Side-chain changes in a minibinder against an EF-hand protein

The target was an EF-hand domain-containing protein from Euthyneura.

Target sequence: MTAKKSADEWEKLYKEADADCSGTLDVYELRNLLKKGSSNLTDSQIADAFVFFDGPKGDRRITLDEFKKGLQSLQTFIKKLTAMFKQYDCDNSGFLDKNELRKILEASSHKFTEDEVNDILKKADKSGDGKISFDEFLEACT

Starting minibinder: QSPREKDRKLMQRMLAALIELLVEESKRRLASGKVKDKEEIAMNRRIVEQGEMLAKVAIIMNQ

In silico complex, binder last:
């Protein structure tokens, strides 16, 4: 999984956003952090991220520890998603062809037509080789 | 619907399908009893309970 920013880079942004050294971030400070790390986020996306990092206590403050634990959970989630893709990459090529993509999609309860599978492949296949890499697949989801 | 909005909804359905598969795998791993590590058990439970939120935030942080 190729992330644009490392955990260390995100931690640096956290410390910069905590300008008054309160030891916690509120939603406005998190918004500023996320906009420095990513462009063009909506208010809804910022709210989702805040709820995620604020954790089960729900105290409307995000400690550095909560932020780091949240980042670790996200990294583990992405690793598990990548591992799931590799289960369908029968020849370990690092790419999914149309038949492998169809198998993934058909394994779910969601129904996709052959035209929809073709459209997914067409949209995700930036290289134009008729196959998609795991990175291309994840980018198409963003 | 515009073609761009159709494409976005198609990709959202694809993502929903993948999250469903990951959630189902996490359920199977928990039910199997083969996962013994406490941190791995907790992560599988979190995927089952919050898989869509994890995906949303992962996309946000990976931009």
């Amino acid at each position: 999984m190729t992330a644009k920013k490392s955990a260390d880079e995100w931690e640096k942004l956290y410390k910069e956003a905590d300008a008054d050294c309160s030891g916690t971030l509120d939603v406005y400070e998190l918004r500023n952090l996320l906009k420095k790390g990513s462009s063009n986020l909506t208010d809804s996306q910022i709210a989702d991220a805040f709820v995620f990092f604020d954790g089960p206590k729900g105290d409307r403050r995000i400690t550095l520890d909560e932020f780091k634990k949240g980042l670790q959970s996200l990294q583990t989630f992405i690793k598990k998603l990548t591992a799931m893709f590799k289960q369908y990459d029968c020849d370990n090529s690092g790419f999914l062809d149309k038949n492998e993509l169809r198998k993934i999609l058909e394994a779910s309860s969601h129904k996709f037509t052959e035209d929809e599978v073709n459209d997914i492949l067409k949209k995700a296949d930036k290289s134009g080789d008729g196959k998609i890499s795991f990175d291309e697949f994840l980018e198409a989801c963003t | 619907q515009s073609p761009r909005e159709k494409d976005r909804k198609l990709m959202q359905r694809m993502l929903a399908a993948l999250i469903e598969l990951l959630v189902e795998e996490s359920k199977r791993r928990l039910a199997s009893g083969k996962v013994k590590d406490k941190e791995e058990i907790a992560m599988n439970r979190r995927i089952v309970e919050q898989g869509e939120m994890l995906a949303k935030v992962a996309i946000i942080m990976n931009q």

All structures and binding outcomes here were predicted by computer, and none was measured in an experiment.

Round 1. With M11V in its first helix, the binder was predicted to outbind the starting design. M11 had rested on target I120, K123 and A140. The shorter, branched valine left I120 and added target F137 and C141. Nearby, binder Q12 gained a hydrogen bond to the backbone of C141, while binder D7 lost its salt bridge to K123. A compact side chain may have let the helix sit better, and this variant became the template for the next change.

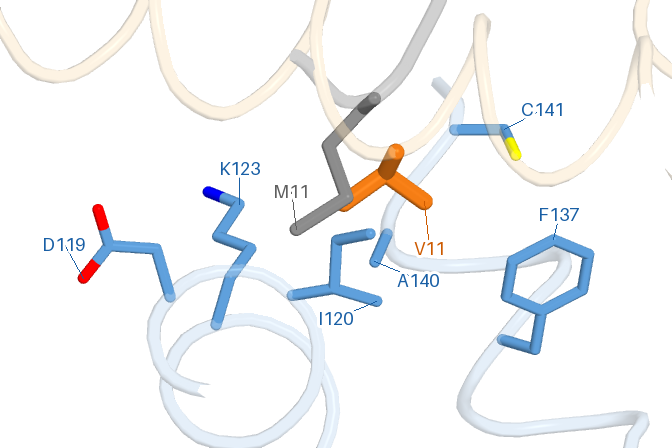
M11V, with the old side chain in gray, the new one in orange and target residues including I120, K123, F137 and C141 in blue. Throughout, dashed lines are the polar contacts of just the one model drawn; some don't hold up in repeat predictions, and the text doesn't count them.

Round 2. According to the structural model, E20M in the first helix left binding essentially unaffected. The glutamate had lain against target S108 and S109 and hydrogen-bonded to S109. Methionine gave up that bonding and leaned on target S108 and H110, perhaps an even trade. The template kept E20.

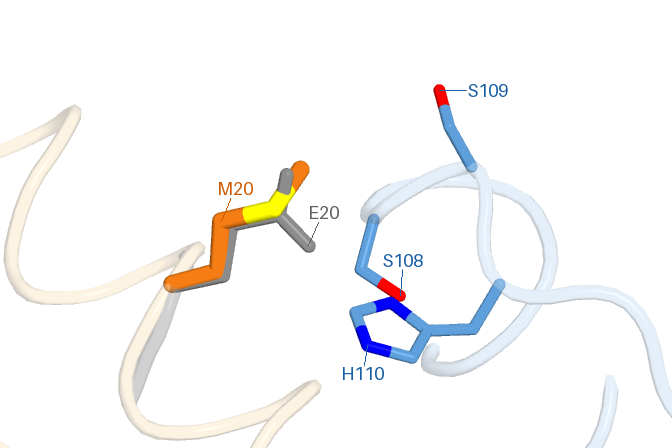
E20M beside target S108, S109 and H110.

Round 3. In the R13E variant, the predicted interaction was preserved. On the first helix, R13 had formed a salt bridge with target E116 and a hydrogen bond to the backbone of target K111. Reversing the charge removed both, leaving only the contact with target F112. Polar links that compete with water often bring little net gain, which may have applied here. R13 stayed.

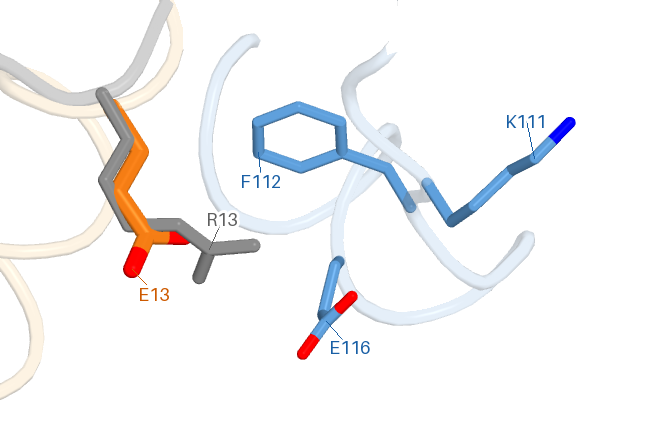
R13E with target K111, F112 and E116.

Round 4. Due to I47F in the second helix, the modelled interaction was undermined. Isoleucine had touched target F77 and K80, and phenylalanine reached T76 as well. However, binder M43 lost target F77, and binder L21 and M61 lost target I104 and F67, respectively. The ring seemed to make room for itself at the expense of packing elsewhere, and the change was dropped.

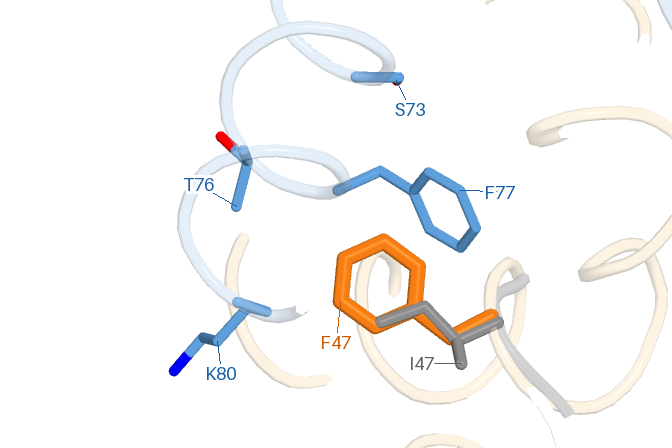
I47F among target S73, T76, F77 and K80.

Round 5. After I47V, the binder was expected to bind as before. Valine, one carbon smaller, only grazed target F77 and K80, where isoleucine had made firmer contact. Together with the previous round, this suggested that the position tolerated trimming better than added bulk. The template retained I47.

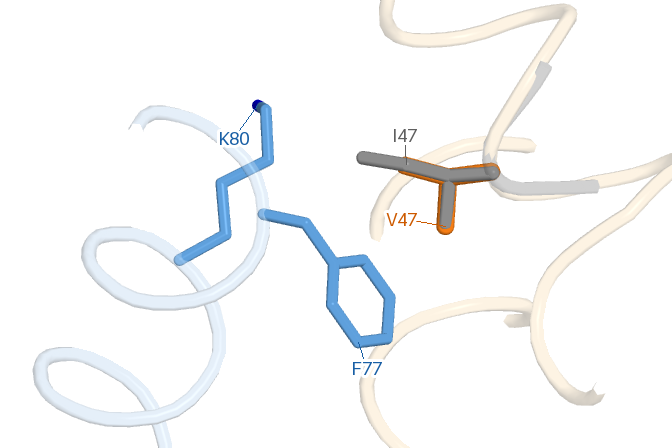
I47V next to target F77 and K80.

Round 6. The binder was changed by L18P in the first helix, and what followed for predicted binding was impairment. Leucine had nestled among target L81, M84, F85 and I104, whereas proline reached only M84. The hydrogen bond from binder Q12 to target C141 also disappeared. Proline lacks the backbone hydrogen that a helix uses for bonding, so distortion may have compounded the lost hydrophobic packing. L18 was kept.

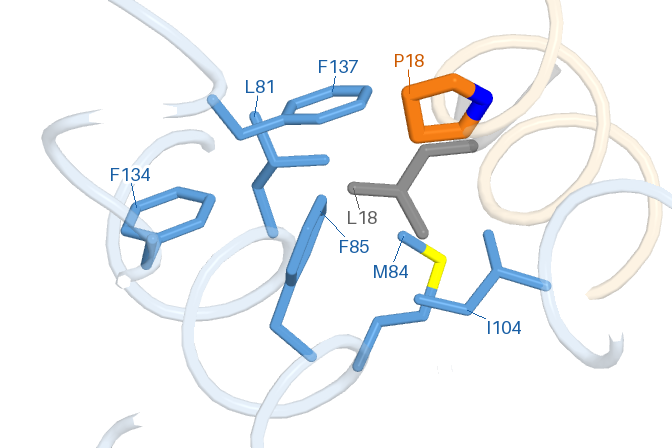
L18P with target L81, M84, F85 and I104.

Round 7. As long as M14G was included, the binder was predicted to outbind the template. Methionine had extended from the first helix to target L101, L105, I120 and F137, a surface that glycine hardly reached. Other binder residues made new contacts: D7 regained its salt bridge with target K123, R8 met target C141, and A17 settled on target L105. Glycine usually destabilizes a helix, but removing the side chain may have let this one lie closer to the target. The new template carried M11V and M14G.

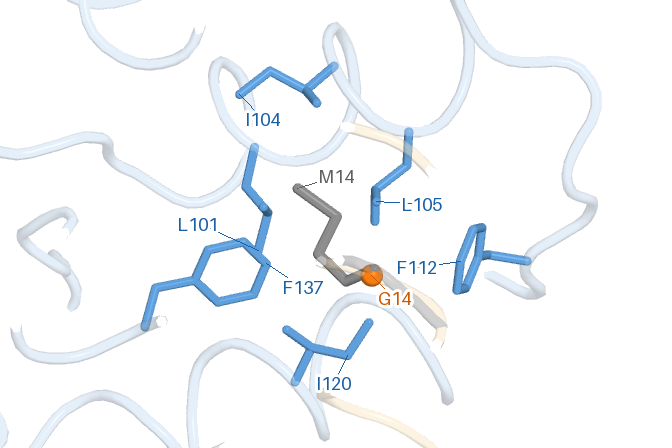
M14G facing target L101, L105, I120 and F137.

Round 8. According to the model, M61F near the end of the second helix made no real difference to binding. Both side chains contacted target W10, L34 and F53, and the ring exchanged target M1 for F67, L71 and L74. This hydrophobic pocket apparently accepted either residue, with no evident reward for the wider contact. M61 remained.

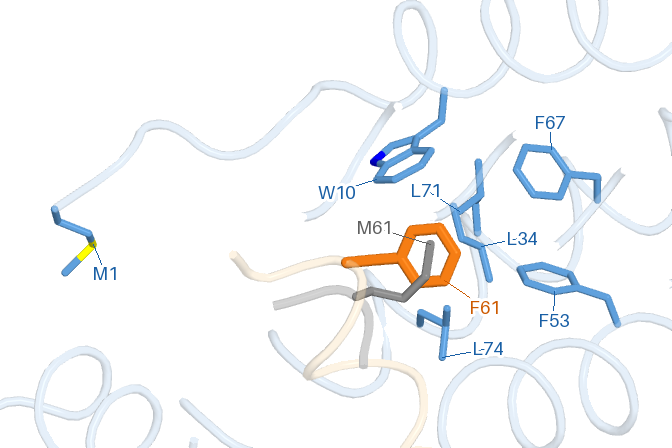
M61F among target W10, L34, F53, F67, L71 and L74.

Round 9. In the I19V variant, the computed interaction with the target was strengthened. This first-helix position lay against target F77 and L81 both before and after the change, so the contacts did not explain the gain. I19V joined M11V and M14G in the template.

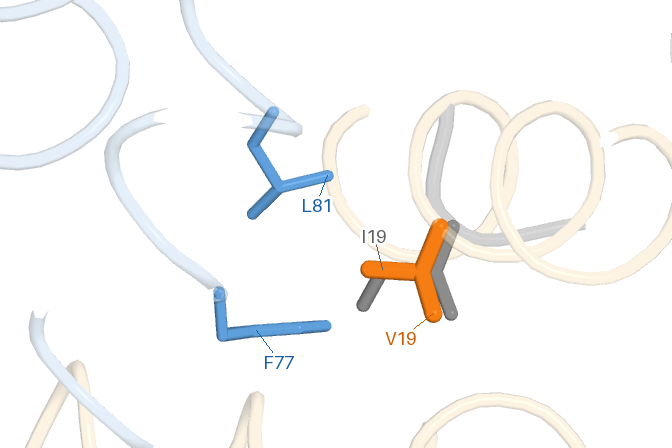
I19V beside target F77 and L81.

Round 10. With R46L in the second helix, the predicted interaction was undisturbed. Arginine had stretched along target F52 and S73 and hydrogen-bonded to the serine, while leucine merely brushed S73. As at binder position 13, an arginine's polar contact appeared dispensable. The change was not carried forward.

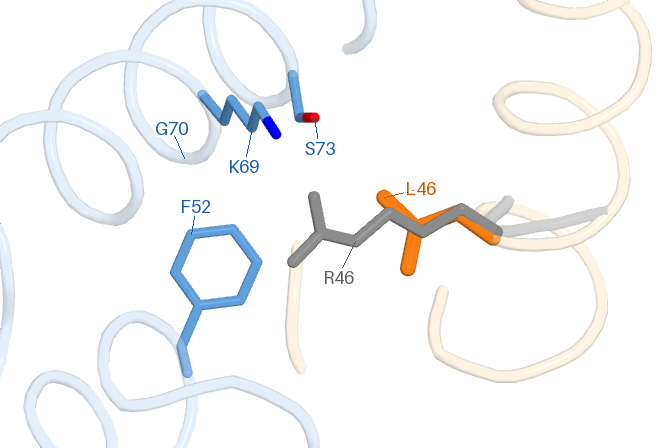
R46L near target F52 and S73.

Round 11. After K56W in the second helix, the binder was expected to bind more loosely. Lysine had only skimmed target D48. Tryptophan leaned on target Q45, and binder I59 lost its contact with target T142. A large aromatic group may have suited this polar patch less well than a flexible, positive side chain near an aspartate. The template kept K56.

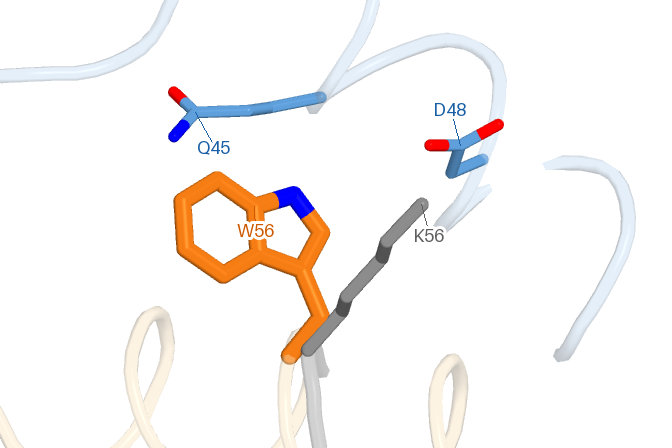
K56W with target Q45 and D48.

Round 12. The binder was changed by G14L, and the predicted consequence was weaker binding. Leucine pressed on target L105, I120 and F137, much as methionine once had. Binder A17 again lost target L105, and binder L18 left target L81 and M84 for F137. With both methionine and leucine ranking below glycine, bulk here probably kept neighboring parts of the first helix from seating well. G14 stayed.

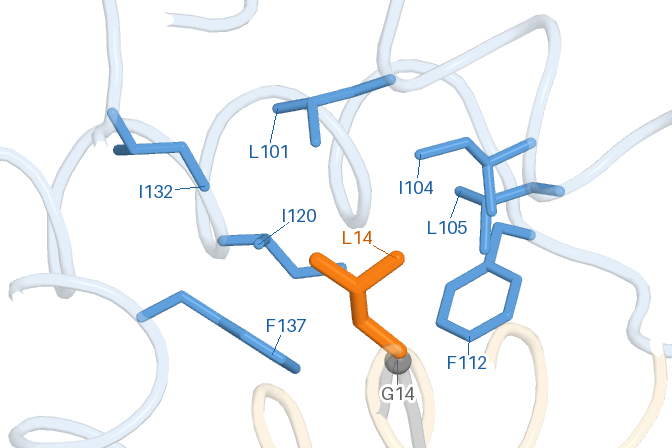
G14L facing target L105, I120 and F137.

Round 13. With E25Q included, the binder was predicted to track the template closely. Glutamate and glutamine are similar in shape, and each reached from the first helix to target M84. That contact did not seem to need a charge, and the template retained E25.

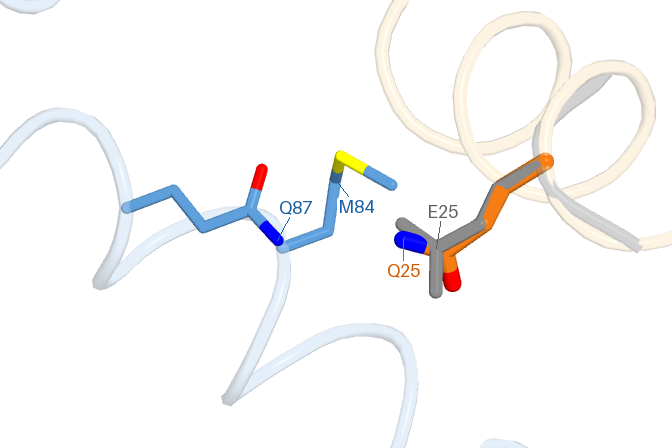
E25Q next to target M84 and Q87.

Round 14. According to the structural model, N62Q at the end of the second helix left binding about the same. Asparagine had touched target L138. The longer glutamine kept that contact, added target A3 and hydrogen-bonded to the backbone of target T2 and K4. Those new partners lay in a terminal loop, whose likely mobility may have limited their value. N62 was kept.

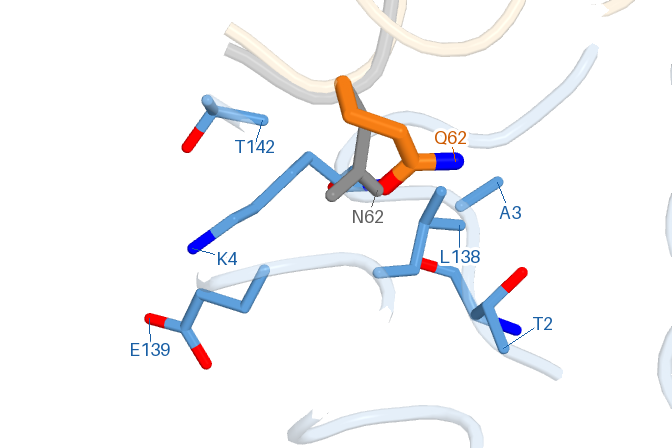
N62Q with target T2, A3, K4 and L138.

Round 15. In the G51L variant, the predicted interaction was greatly weakened. Glycine and leucine alike made only glancing contact with target F77, so the interface contacts offered no explanation. One possibility was that a large side chain at this point in the second helix disturbed the binder's own fold. The change was discarded.

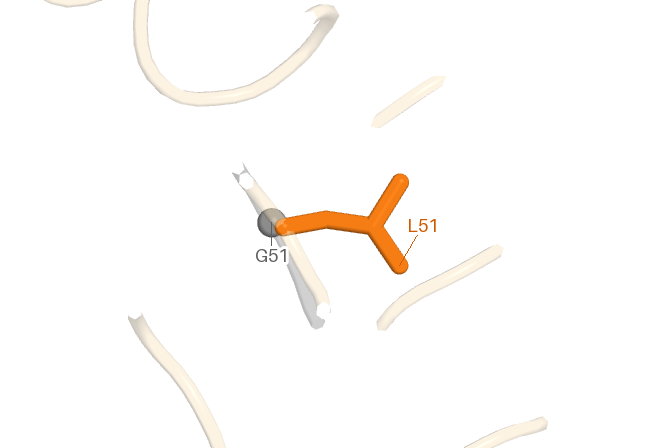
G51L, with no target residue close enough to be drawn.

Round 16. With I60L late in the second helix, the modelled interaction held steady. Leucine kept isoleucine's contacts with target L41 and Q45 and added A49, while its backbone hydrogen-bonded to target S38. Binder Q63 gained hydrogen bonds too, and binder M61 traded target L34 for L71. The rearrangement appeared to bring no net benefit, and I60 remained.

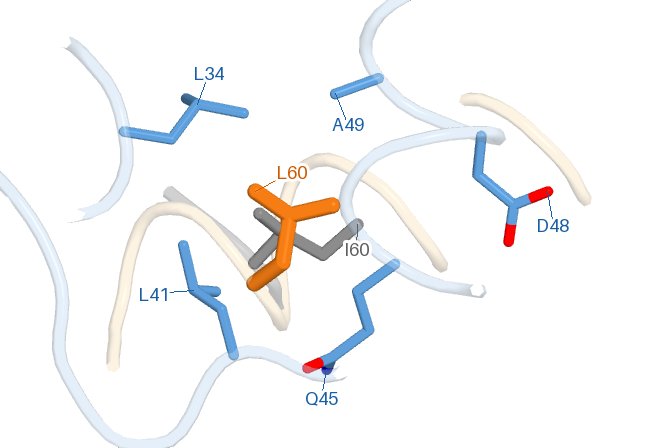
I60L among target L34, L41, Q45 and A49.

The best design was the template from round 9, which carried M11V, M14G and I19V and was predicted to bind far better than the start.

Final sequence: QSPREKDRKLVQRGLAALVELLVEESKRRLASGKVKDKEEIAMNRRIVEQGEMLAKVAIIMNQ

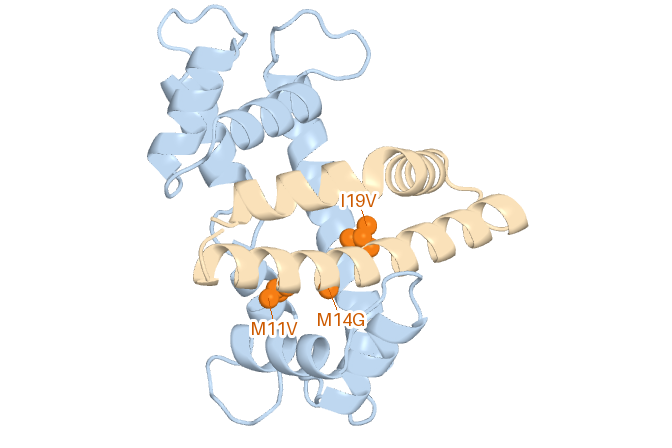
The whole final complex, with the target in pale blue, the binder in pale orange and the side chains that differ from the start as orange spheres.

Against this target, the predictions favored a largely hydrophobic binding face with compact residues at particular points on the first helix: valine at 11 against target F137, A140 and C141, glycine at 14 opposite target L105 and I120, and valine at 19 against target F77 and L81. At binder position 18, they favored leucine over proline in the patch around target L81, M84, F85 and I104. Binder L10, L21, L22, L54 and V57 also carried the modelled interface, although they were never varied.

On the second helix, the predictions favored keeping glycine at 51 and lysine at 56. They accepted isoleucine or valine at 47, isoleucine or leucine at 60, and methionine or phenylalanine at 61, in the pocket lined by target W10, L34 and F53. They were indifferent to the single changes tried at the binder's polar positions 13, 20, 25, 46 and 62. The choices to avoid, as predicted, were proline at 18 and added bulk at 14, 47, 56 and above all 51, even where the larger side chain touched more of the target.